# Redesigning a minibinder against a bacterial putative hydrolase

The target is a putative hydrolase from bacteria, and the sequence shown may be one domain of it.

Target sequence: MQIETDTHTHTISSGHAYSSLAENVAAAKAAGIKLMAMTDHAPSMPGAPHLWHFGNLKVVPRIIDGVGVLRGVEANICHIDGEIDVPEKLVKQLDLVIGSLHEPIFAPNDEKTNTQALINAMKNGLVDVIGHPGNPNYPIDINAVVEAAAHYRVLIELNNSSFLGSRRGSHKNCLAIAEAARDSGTWITLGSDSHIAYTVGQFAECIDIIEQVQFPLERLVSTHAGKLLDFLAERGKTTMGEYHQLR

Starting minibinder: MTEQQKKYAKIFKSLYKELTALARIAMMLGNDEETREILKEISSLKRALTQAVLNGFTDKEASELVLYVTEKMIEIIERLEKKIEELAKQ

Backbone model:
């Protein structure tokens, strides 16, 4: 299975990542990635950049050494009402917004609370991707979240880093999420969640789940840059034509 | 929700966001046992605020929660101020 996109990467701007954008682009190219998203942490995360970082992404070329770079953010969901820590005005300047639950910002809670926060984030219309929803620190009603993603046309992320480090135990949850997405008409994106260039475009664990579930590849945007671009355009992103050569 | 309940929900959200800011300050000041205790207290207060929003509340329950959270925040701020003073001597 050829993967052409990586929707979740970090640079040194995230504070606990160790590669520049240029290094990530080089790694993406070497891995066969045609389109990557630069999705550093939003400001509520300790060590994350000021909002000026995201407001100045316009200086980043759309295509670097043949690799498309989507201007993105990994936004923190800040409250049960789904509010994120990136203002709507800045969201409108970005190509891809991931909404994630992170312990420093959203205290882990019971299943009902975590589920409601994710659904509200999707309903608010500013989030394009739900980040790493298989994280066992945040139990969720998987069917409710996945069905809401289909309804609001938001991508569910399978996150390759979910199988490593502090997120051990995610495999069962990620499998269940992929099964629910298959059964609900929900679309999936793969994110490396790279914090160093060497892991950009690395999806071995995610691919195993996609194959095990027999997830329909039509709804996996990561197999073709054009599918991701089409999905974002349907969500109202007006800048996807800048990447037409990658189709 | 009544208009008064909408006002309390806004207060709960504001307190929640202030608690997030306090947690960030605590994390910047250290990783010792006292800091970890402060972070646990903050998480507990944040959970109480979100449970109130999710489950509903009377005006009396809301006013009591606001007072409780505010009193705990003052105690945490005092502990953090003391910690800042200790670091400034180093």
């Amino acid at each position: 299975m050829q993967i052409e996109t990586d929707t979740h990467t970090h640079t040194i701007s995230s504070g606990h990542a160790y590669s520049s954008l240029a290094e990530n682009v080089a790694a993406a190219k070497a891995a066969g990635i045609k389109l990557m998203a630069m999705t550093d942490h939003a400001p509520s995360m300790p060590g994350a950049p000021h909002l000026w970082h995201f407001g100045n992404l316009k200086v980043v070329p759309r295509i670097i050494d043949g690799v498309g770079v989507l201007r993105g953010v990994e936004a923190n969901i800040c409250h049960i009402d789904g509010e994120i820590d990136v203002p709507e005005k800045l969201v409108k300047q970005l190509d891809l917004v991931i909404g994630s639950l992170h312990e420093p910002i959203f205290a882990p809670n019971d299943e009902k609370t975590n589920t409601q926060a994710l659904i509200n984030a999707m309903k608010n219309g500013l989030v394009d991707v739900i980040g790493h929803p298989g994280n066992p620190n945040y139990p969720i009603d998987i069917n409710a979240v996945v069905e809401a993603a289909a309804h609001y046309r938001v991508l569910i992320e399978l996150n390759n880093s979910s199988f490593l480090g502090s997120r051990r135990g995610s495999h069962k949850n990620c499998l269940a999420i992929a099964e629910a997405a298959r059964d609900s008409g929900t679309w999936i994106t793969l994110g490396s969640d790279s914090h160093i260039a060497y892991t950009v475009g690395q999806f071995a664990e995610c691919i195993d789940i996609i194959e095990q579930v027999q997830f329909p590849l039509e709804r996996l945007v990561s197999t073709h840059a054009g599918k991701l671009l089409d999905f974002l355009a349907e969500r109202g992103k007006t800048t996807m034509g800048e990447y037409h050569q990658l189709r | 929700m009544t208009e008064q309940q909408k006002k309390y929900a806004k207060i709960f959200k504001s307190l929640y966001k202030e608690l997030t800011a306090l947690a960030r300050i605590a994390m910047m000041l250290g990783n010792d046992e006292e800091t970890r205790e402060i972070l646990k207290e903050i998480s507990s207060l944040k959970r109480a605020l979100t449970q109130a929003v999710l489950n509903g509340f009377t005006d009396k329950e809301a006013s009591e929660l606001v007072l409780y959270v505010t009193e705990k925040m003052i105690e945490i701020i005092e502990r953090l101020e003391k910690k800042i003073e200790e670091l400034a001597k180093q």

All structures and binding effects described here are inferred by computation, not observed in experiments.

## 1. R24K

Against the starting design, the R24K variant wins on predicted affinity. In the binder's first helix, R24 donates a hydrogen bond to the backbone of target P43. Lysine preserves that bond and also rests against target P46, perhaps because its slimmer tip fits this loop more easily.

Contacts shift along the second helix too. Binder K46 gains a hydrogen bond to the backbone of target P104 and a contact with A107, and binder T50 meets target I80. Meanwhile, binder T50 and Q51 lose hydrogen bonds to target N109 and D110, respectively. The benefit may therefore be spread across the interface. This design becomes the parent, the best so far and the base for the next change.

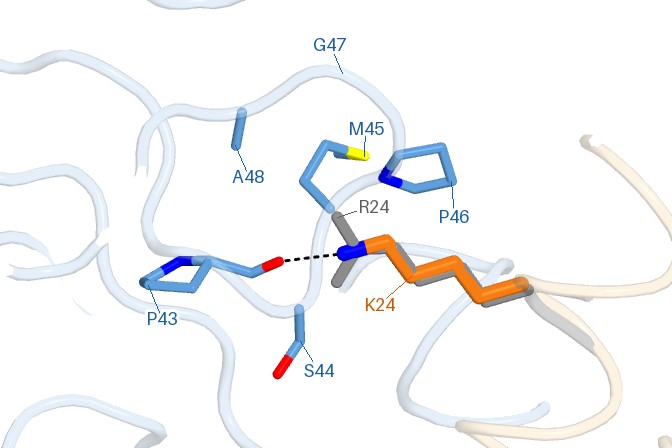
R24K beside target residues P43 to A48, with the old side chain in gray, the new one in orange and the target's residues in blue. Each close-up shows one of several predicted models, with close polar atoms joined by dashes; some don't hold up in repeat predictions, and the text doesn't count them.

## 2. M27Y

With M27Y, the interface is predicted to become stronger. Methionine at this first-helix position lies against target P46 and P104, and tyrosine touches the same prolines. Aromatic rings often stack well on proline, which could help here, but the unchanged partners leave the gain without a clear explanation. Elsewhere, binder Q51 loses a hydrogen bond to target T113, and binder V53 loses contact with target I80. The parent now carries R24K and M27Y.

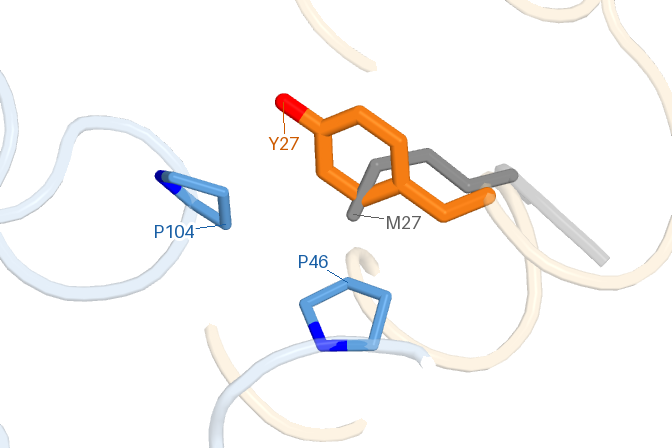
M27Y with target residues P46 and P104.

## 3. K17N

For K17N, computed binding moves downward. The parent's K17, in the first helix, forms a salt bridge with target E83. The shorter, neutral asparagine hydrogen-bonds to target H79 instead.

Binder T20 also loses its hydrogen bond to the backbone of target I105, while binder Y16 gains one there and binder Q51 gains bonds to target N109 and T113. These new bonds evidently do not compensate. The cost could come from removing positive charge near an acidic patch, or from the disturbance at T20. The parent keeps K17.

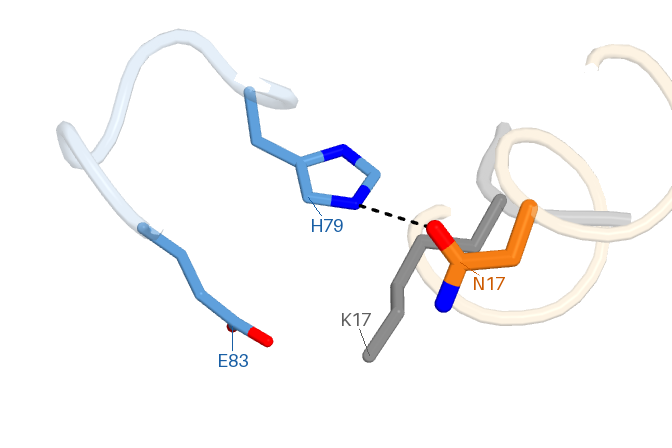
K17N with target residues H79 and E83.

## 4. K10E

K10E leaves predicted affinity essentially unaltered. Neither lysine nor glutamate makes a lasting contact with the target from this position in the binder's first helix. Even a charge reversal can pass unnoticed when the side chain is far enough from the other protein. The change is not carried forward.

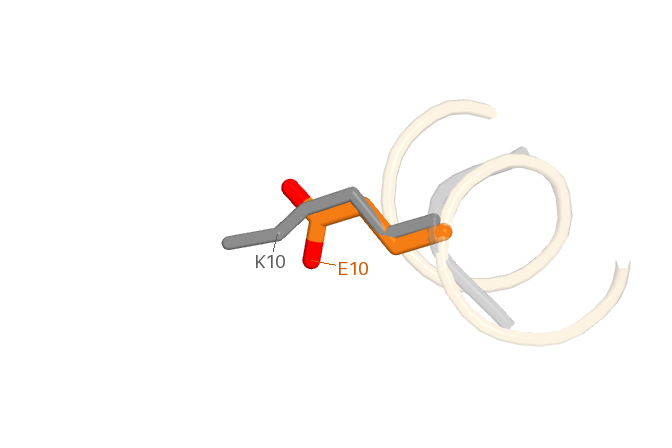
K10E, with no target residue near enough to be drawn.

## 5. R47S

Against the parent, the R47S variant loses heavily on predicted affinity. From the binder's second helix, R47 reaches the backbone of target P108 and hydrogen-bonds to it. Serine only grazes target A107, P108 and N109.

Binder Q51 gains hydrogen bonds to target N109 and T113, and binder L54 gains a contact with target K112, without rescuing the design. Serine is probably too short to engage this loop, and it also supports a helix less well than arginine. The parent keeps R47.

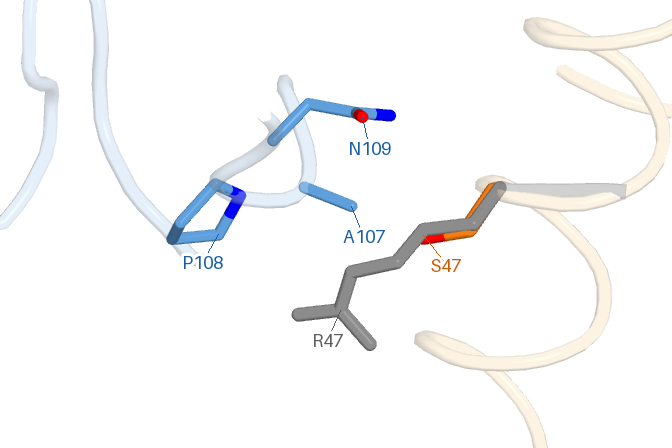
R47S with target residues A107, P108 and N109.

## 6. S43A

Under S43A, the modelled interface becomes neither stronger nor weaker. Serine at this second-helix position only brushes target A107, and alanine does the same. The hydroxyl has no evident partner on the target, which may be why removing it matters so little. The parent stays as it is.

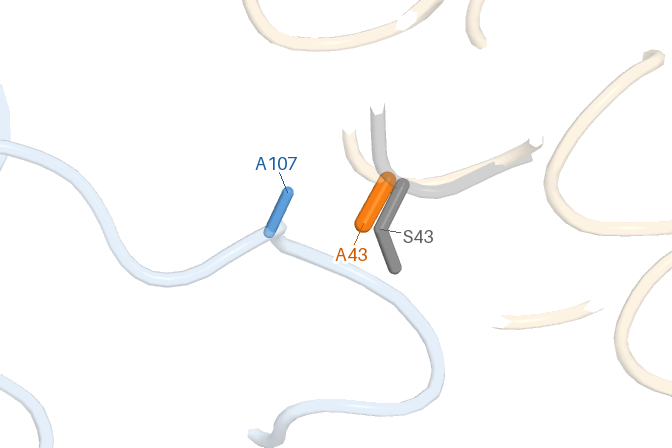
S43A with target residue A107.

## 7. E71K

For E71K, computed binding shows no clear move in either direction. The position lies in the binder's third helix, and neither the acidic nor the basic side chain holds a contact with the target. As with K10E, a charge reversal away from the interface appears to offer nothing, and the parent is retained.

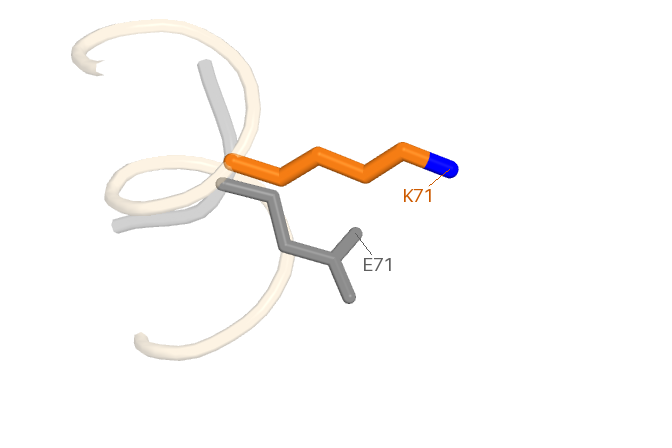
E71K, with no target residue within drawing range.

## 8. T50A

T50A improves predicted affinity. Threonine in the binder's second helix sits against target I80, whereas the smaller alanine only skims target I80, N109 and T113.

The gains appear at neighboring positions. Binder R47 trades its hydrogen bond to the backbone of target P108 for close packing with that proline, and its own backbone now hydrogen-bonds to target N109. Binder Q51 also gains a bond to N109, while binder K24 loses contact with target P46. Removing a branched side chain may let the helix settle more closely against the loop, and alanine also favors helical structure. T50A joins R24K and M27Y in the parent.

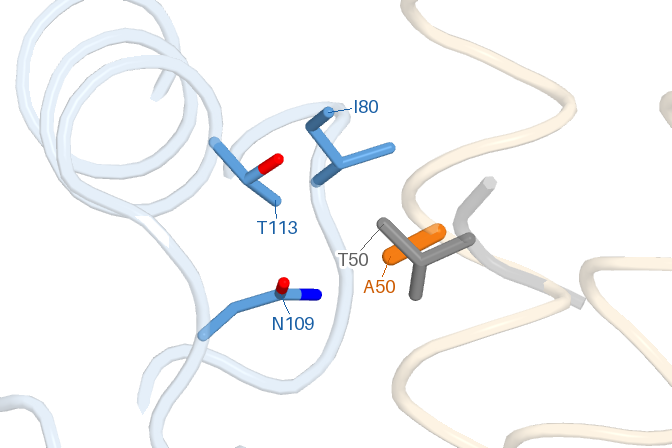
T50A with target residues I80, N109 and T113.

## 9. Y16T

Against the parent, the Y16T variant loses on predicted affinity. Y16 extends from the binder's first helix to lie against target H79 and F106 and hydrogen-bond to the backbone of A107. Threonine makes only glancing contact with target C78 and H79. Although it also has a hydroxyl, it seems to lack both the reach to place that group and the ring surface to fill the space between these loops. The parent keeps Y16.

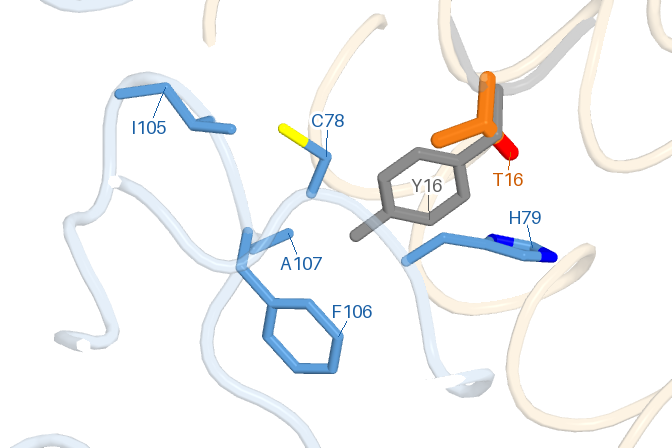
Y16T with target residues C78, H79, I105, F106 and A107.

## 10. R47Q

With R47Q, the interface is expected to stay about as strong. The parent's arginine lies along target P108 and N109, with its own backbone hydrogen-bonded to N109. Glutamine preserves the packing and the bond with N109, and it hydrogen-bonds to the backbone of P108.

Taken with R47S, tested on an earlier parent, this suggests that the position needs a fairly long, flexible polar side chain more than a positive charge. With no clear gain, R47 stays.

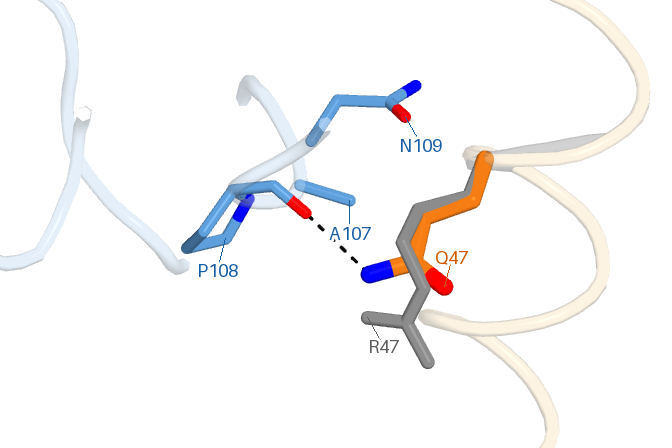
R47Q with target residues A107, P108 and N109.

## 11. Y27M

For Y27M, computed binding stays level. This change restores the binder's original methionine, which touches target P46 but lacks tyrosine's contact with P104.

The tie is surprising because M27Y was predicted to help in design 2. The parent has since acquired T50A, so the effect may depend on context, or the earlier advantage may be less robust than it looked. The contacts do not settle the question. The parent keeps Y27.

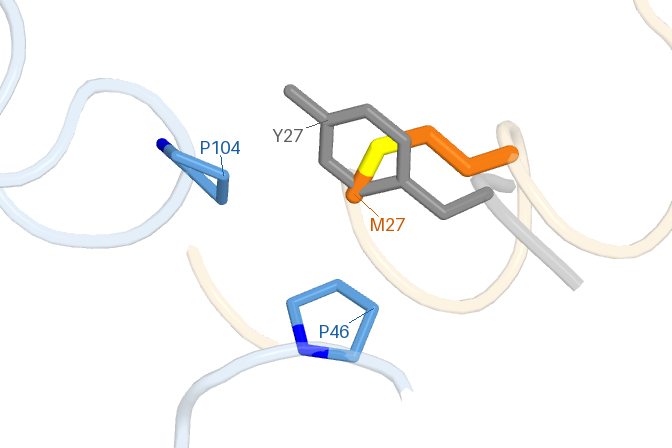
Y27M with target residues P46 and P104.

## 12. L54W

L54W severely compromises predicted affinity. In the binder's second helix, L54 nestles among target I80, K112, T113 and Q116. The last three belong to a target helix, and their carbon atoms can contribute to a nonpolar contact despite their polar groups. Tryptophan still touches I80, K112 and Q116 but loses T113. Its large, rigid ring is probably too bulky to seat properly here. The parent keeps L54.

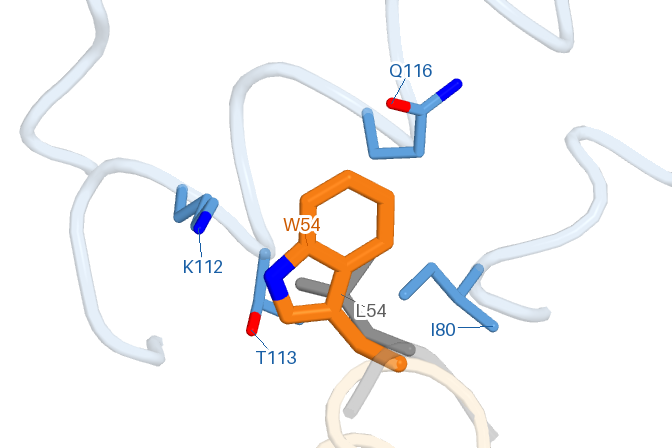
L54W with target residues I80, K112, T113 and Q116.

## 13. Q51R

Against the parent, the Q51R variant ties on predicted affinity. Q51, in the binder's second helix, rests against target N109 and hydrogen-bonds to both N109 and D110. Arginine maintains the interactions with N109 and forms a salt bridge with D110. Binder N55 also gains a hydrogen bond to target K112.

The salt bridge replaces an existing polar interaction, and charged groups pay a price for shedding water, which may explain why there is no net benefit. Q51 stays.

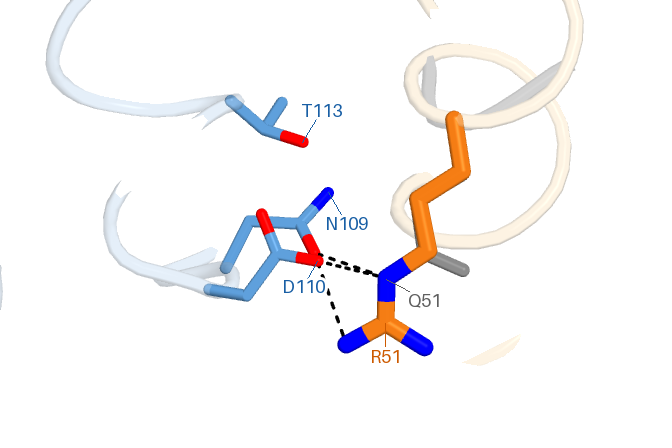
Q51R with target residues N109, D110 and T113.

## 14. T20Y

Under T20Y, the modelled interface becomes much weaker. From the binder's first helix, T20 fits against target I105 and hydrogen-bonds to its backbone. Tyrosine spreads across target S44, P104 and I105, and its hydrogen bond goes to the backbone of S44 instead.

Binder K24 loses its bond to the backbone of target P43, and binder Y27 loses contact with target P46. The ring likely crowds a snug site and displaces its neighbors, so a residue can touch more of the target while the whole binder fits less well. The parent keeps T20.

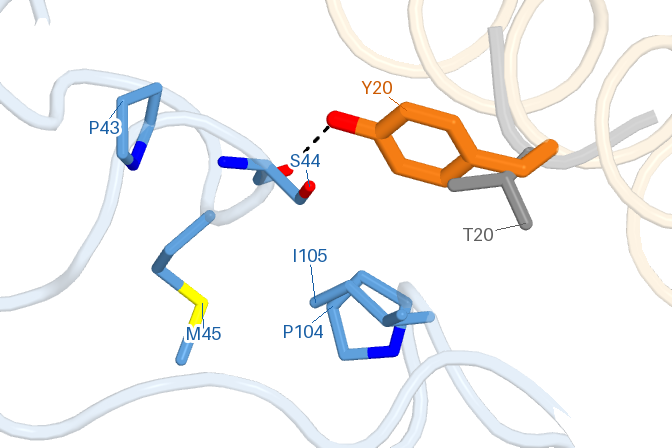
T20Y with target residues P43, S44, M45, P104 and I105.

## 15. K17R

For K17R, computed binding shows little movement. The binder's lysine forms a salt bridge with target E83, while arginine makes no persistent contact with the target. That particular bridge therefore seems dispensable. Since neutral asparagine fared worse, positive charge near the acidic patch may help even without a fixed pairing, or a long side chain may simply suit this helix better. K17 stays.

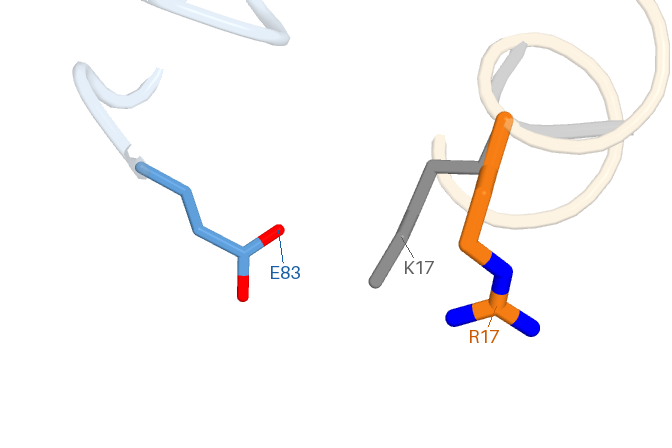
K17R with target residue E83.

## 16. K13E

K13E compromises predicted affinity. K13, in the binder's first helix, lies against target H79, D81 and E83 and forms salt bridges with the acidic pair. Glutamate still touches H79 but puts negative charge close to D81 and E83. Replacing attraction with repulsion is the likely cause. The same reversal had little effect at binder position 10, which shows how much location matters. The parent keeps K13.

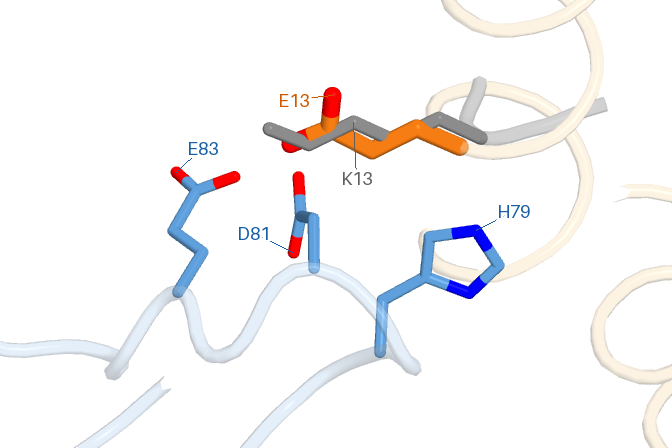
K13E with target residues H79, D81 and E83.

## 17. L54V

Against the parent, the L54V variant comes out even on predicted affinity. Valine retains the binder's contacts with target I80, K112 and T113 but no longer reaches Q116. Tryptophan kept Q116, lost T113 and fared far worse, so a compact fit near I80 and T113 seems to matter more than reaching Q116. The parent keeps L54.

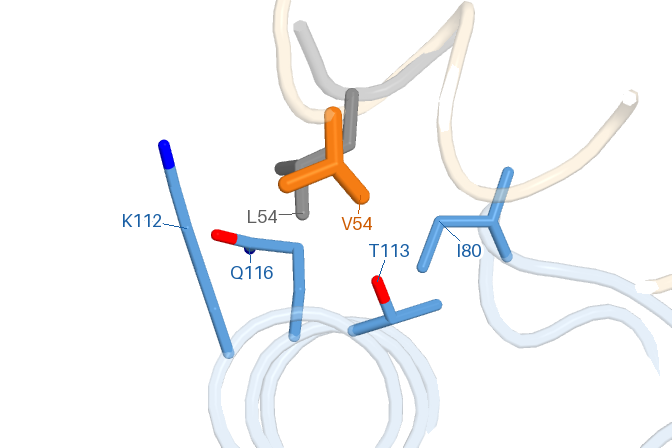
L54V with target residues I80, K112, T113 and Q116.

## 18. R47Y

With R47Y, the interface is predicted to become weaker. Tyrosine touches target N109 but loses arginine's packing with P108 and the hydrogen bond from the binder's backbone to N109. Binder Q51 also stops lying against N109, though it gains a hydrogen bond to target T113.

Size alone is apparently not enough. Arginine and glutamine can bend to follow this loop, whereas serine seems too short and tyrosine too rigid. The parent keeps R47.

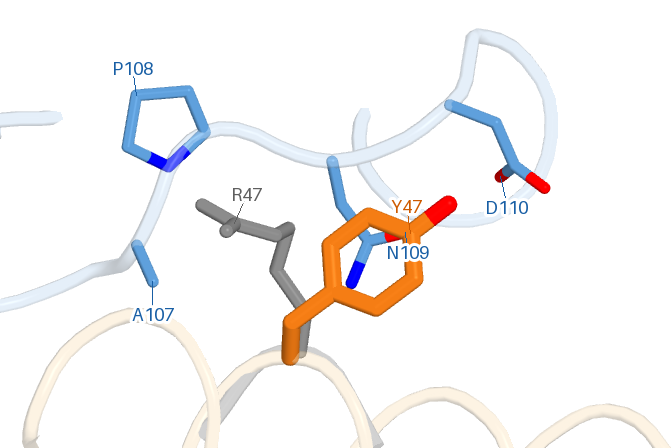
R47Y with target residues A107, P108, N109 and D110.

## The final design

The best design overall is design 8, which combines R24K, M27Y and T50A. It is predicted to bind far better than the starting minibinder, and its interface is modelled with confidence.

Final sequence: MTEQQKKYAKIFKSLYKELTALAKIAYMLGNDEETREILKEISSLKRALAQAVLNGFTDKEASELVLYVTEKMIEIIERLEKKIEELAKQ

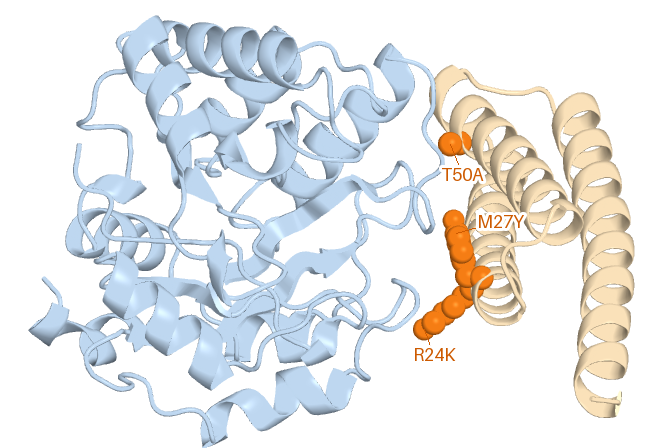
The final complex, with the target in pale blue, the binder in pale orange and the side chains changed by R24K, M27Y and T50A as orange spheres.

## What this target wants from a binder

The predictions favor two helices fitted closely against a surface made mostly of loops, with several hydrogen bonds to the target's backbone. On the binder's first helix, they favor positive charge at position 13, facing target D81 and E83, and lysine or arginine at 17. Tyrosine at 16 spans target H79, F106 and A107, while a small hydrogen-bonding threonine at 20 suits target I105. Lysine is preferred to arginine at 24, beside target P43. Tyrosine at 27 covers target P46 and P104, although methionine does about as well in the final context.

On the binder's second helix, K46 bonds to the backbone of target P104 and I105, and V53 touches target I80, but neither position was varied. The predictions favor arginine or glutamine at 47, alanine over threonine at 50, and glutamine or arginine at 51, together engaging the loop around target N109. Position 54 suits a compact aliphatic residue, leucine or valine, against target I80 and the neighboring helix.

The changes to avoid, by these predictions, are bulky rings at binder positions 20 and 54, serine or tyrosine at 47, threonine at 16, asparagine at 17 and negative charge at 13. The changes tested at binder positions 10, 43 and 71, which have little or no contact with the target, offer no predicted gain.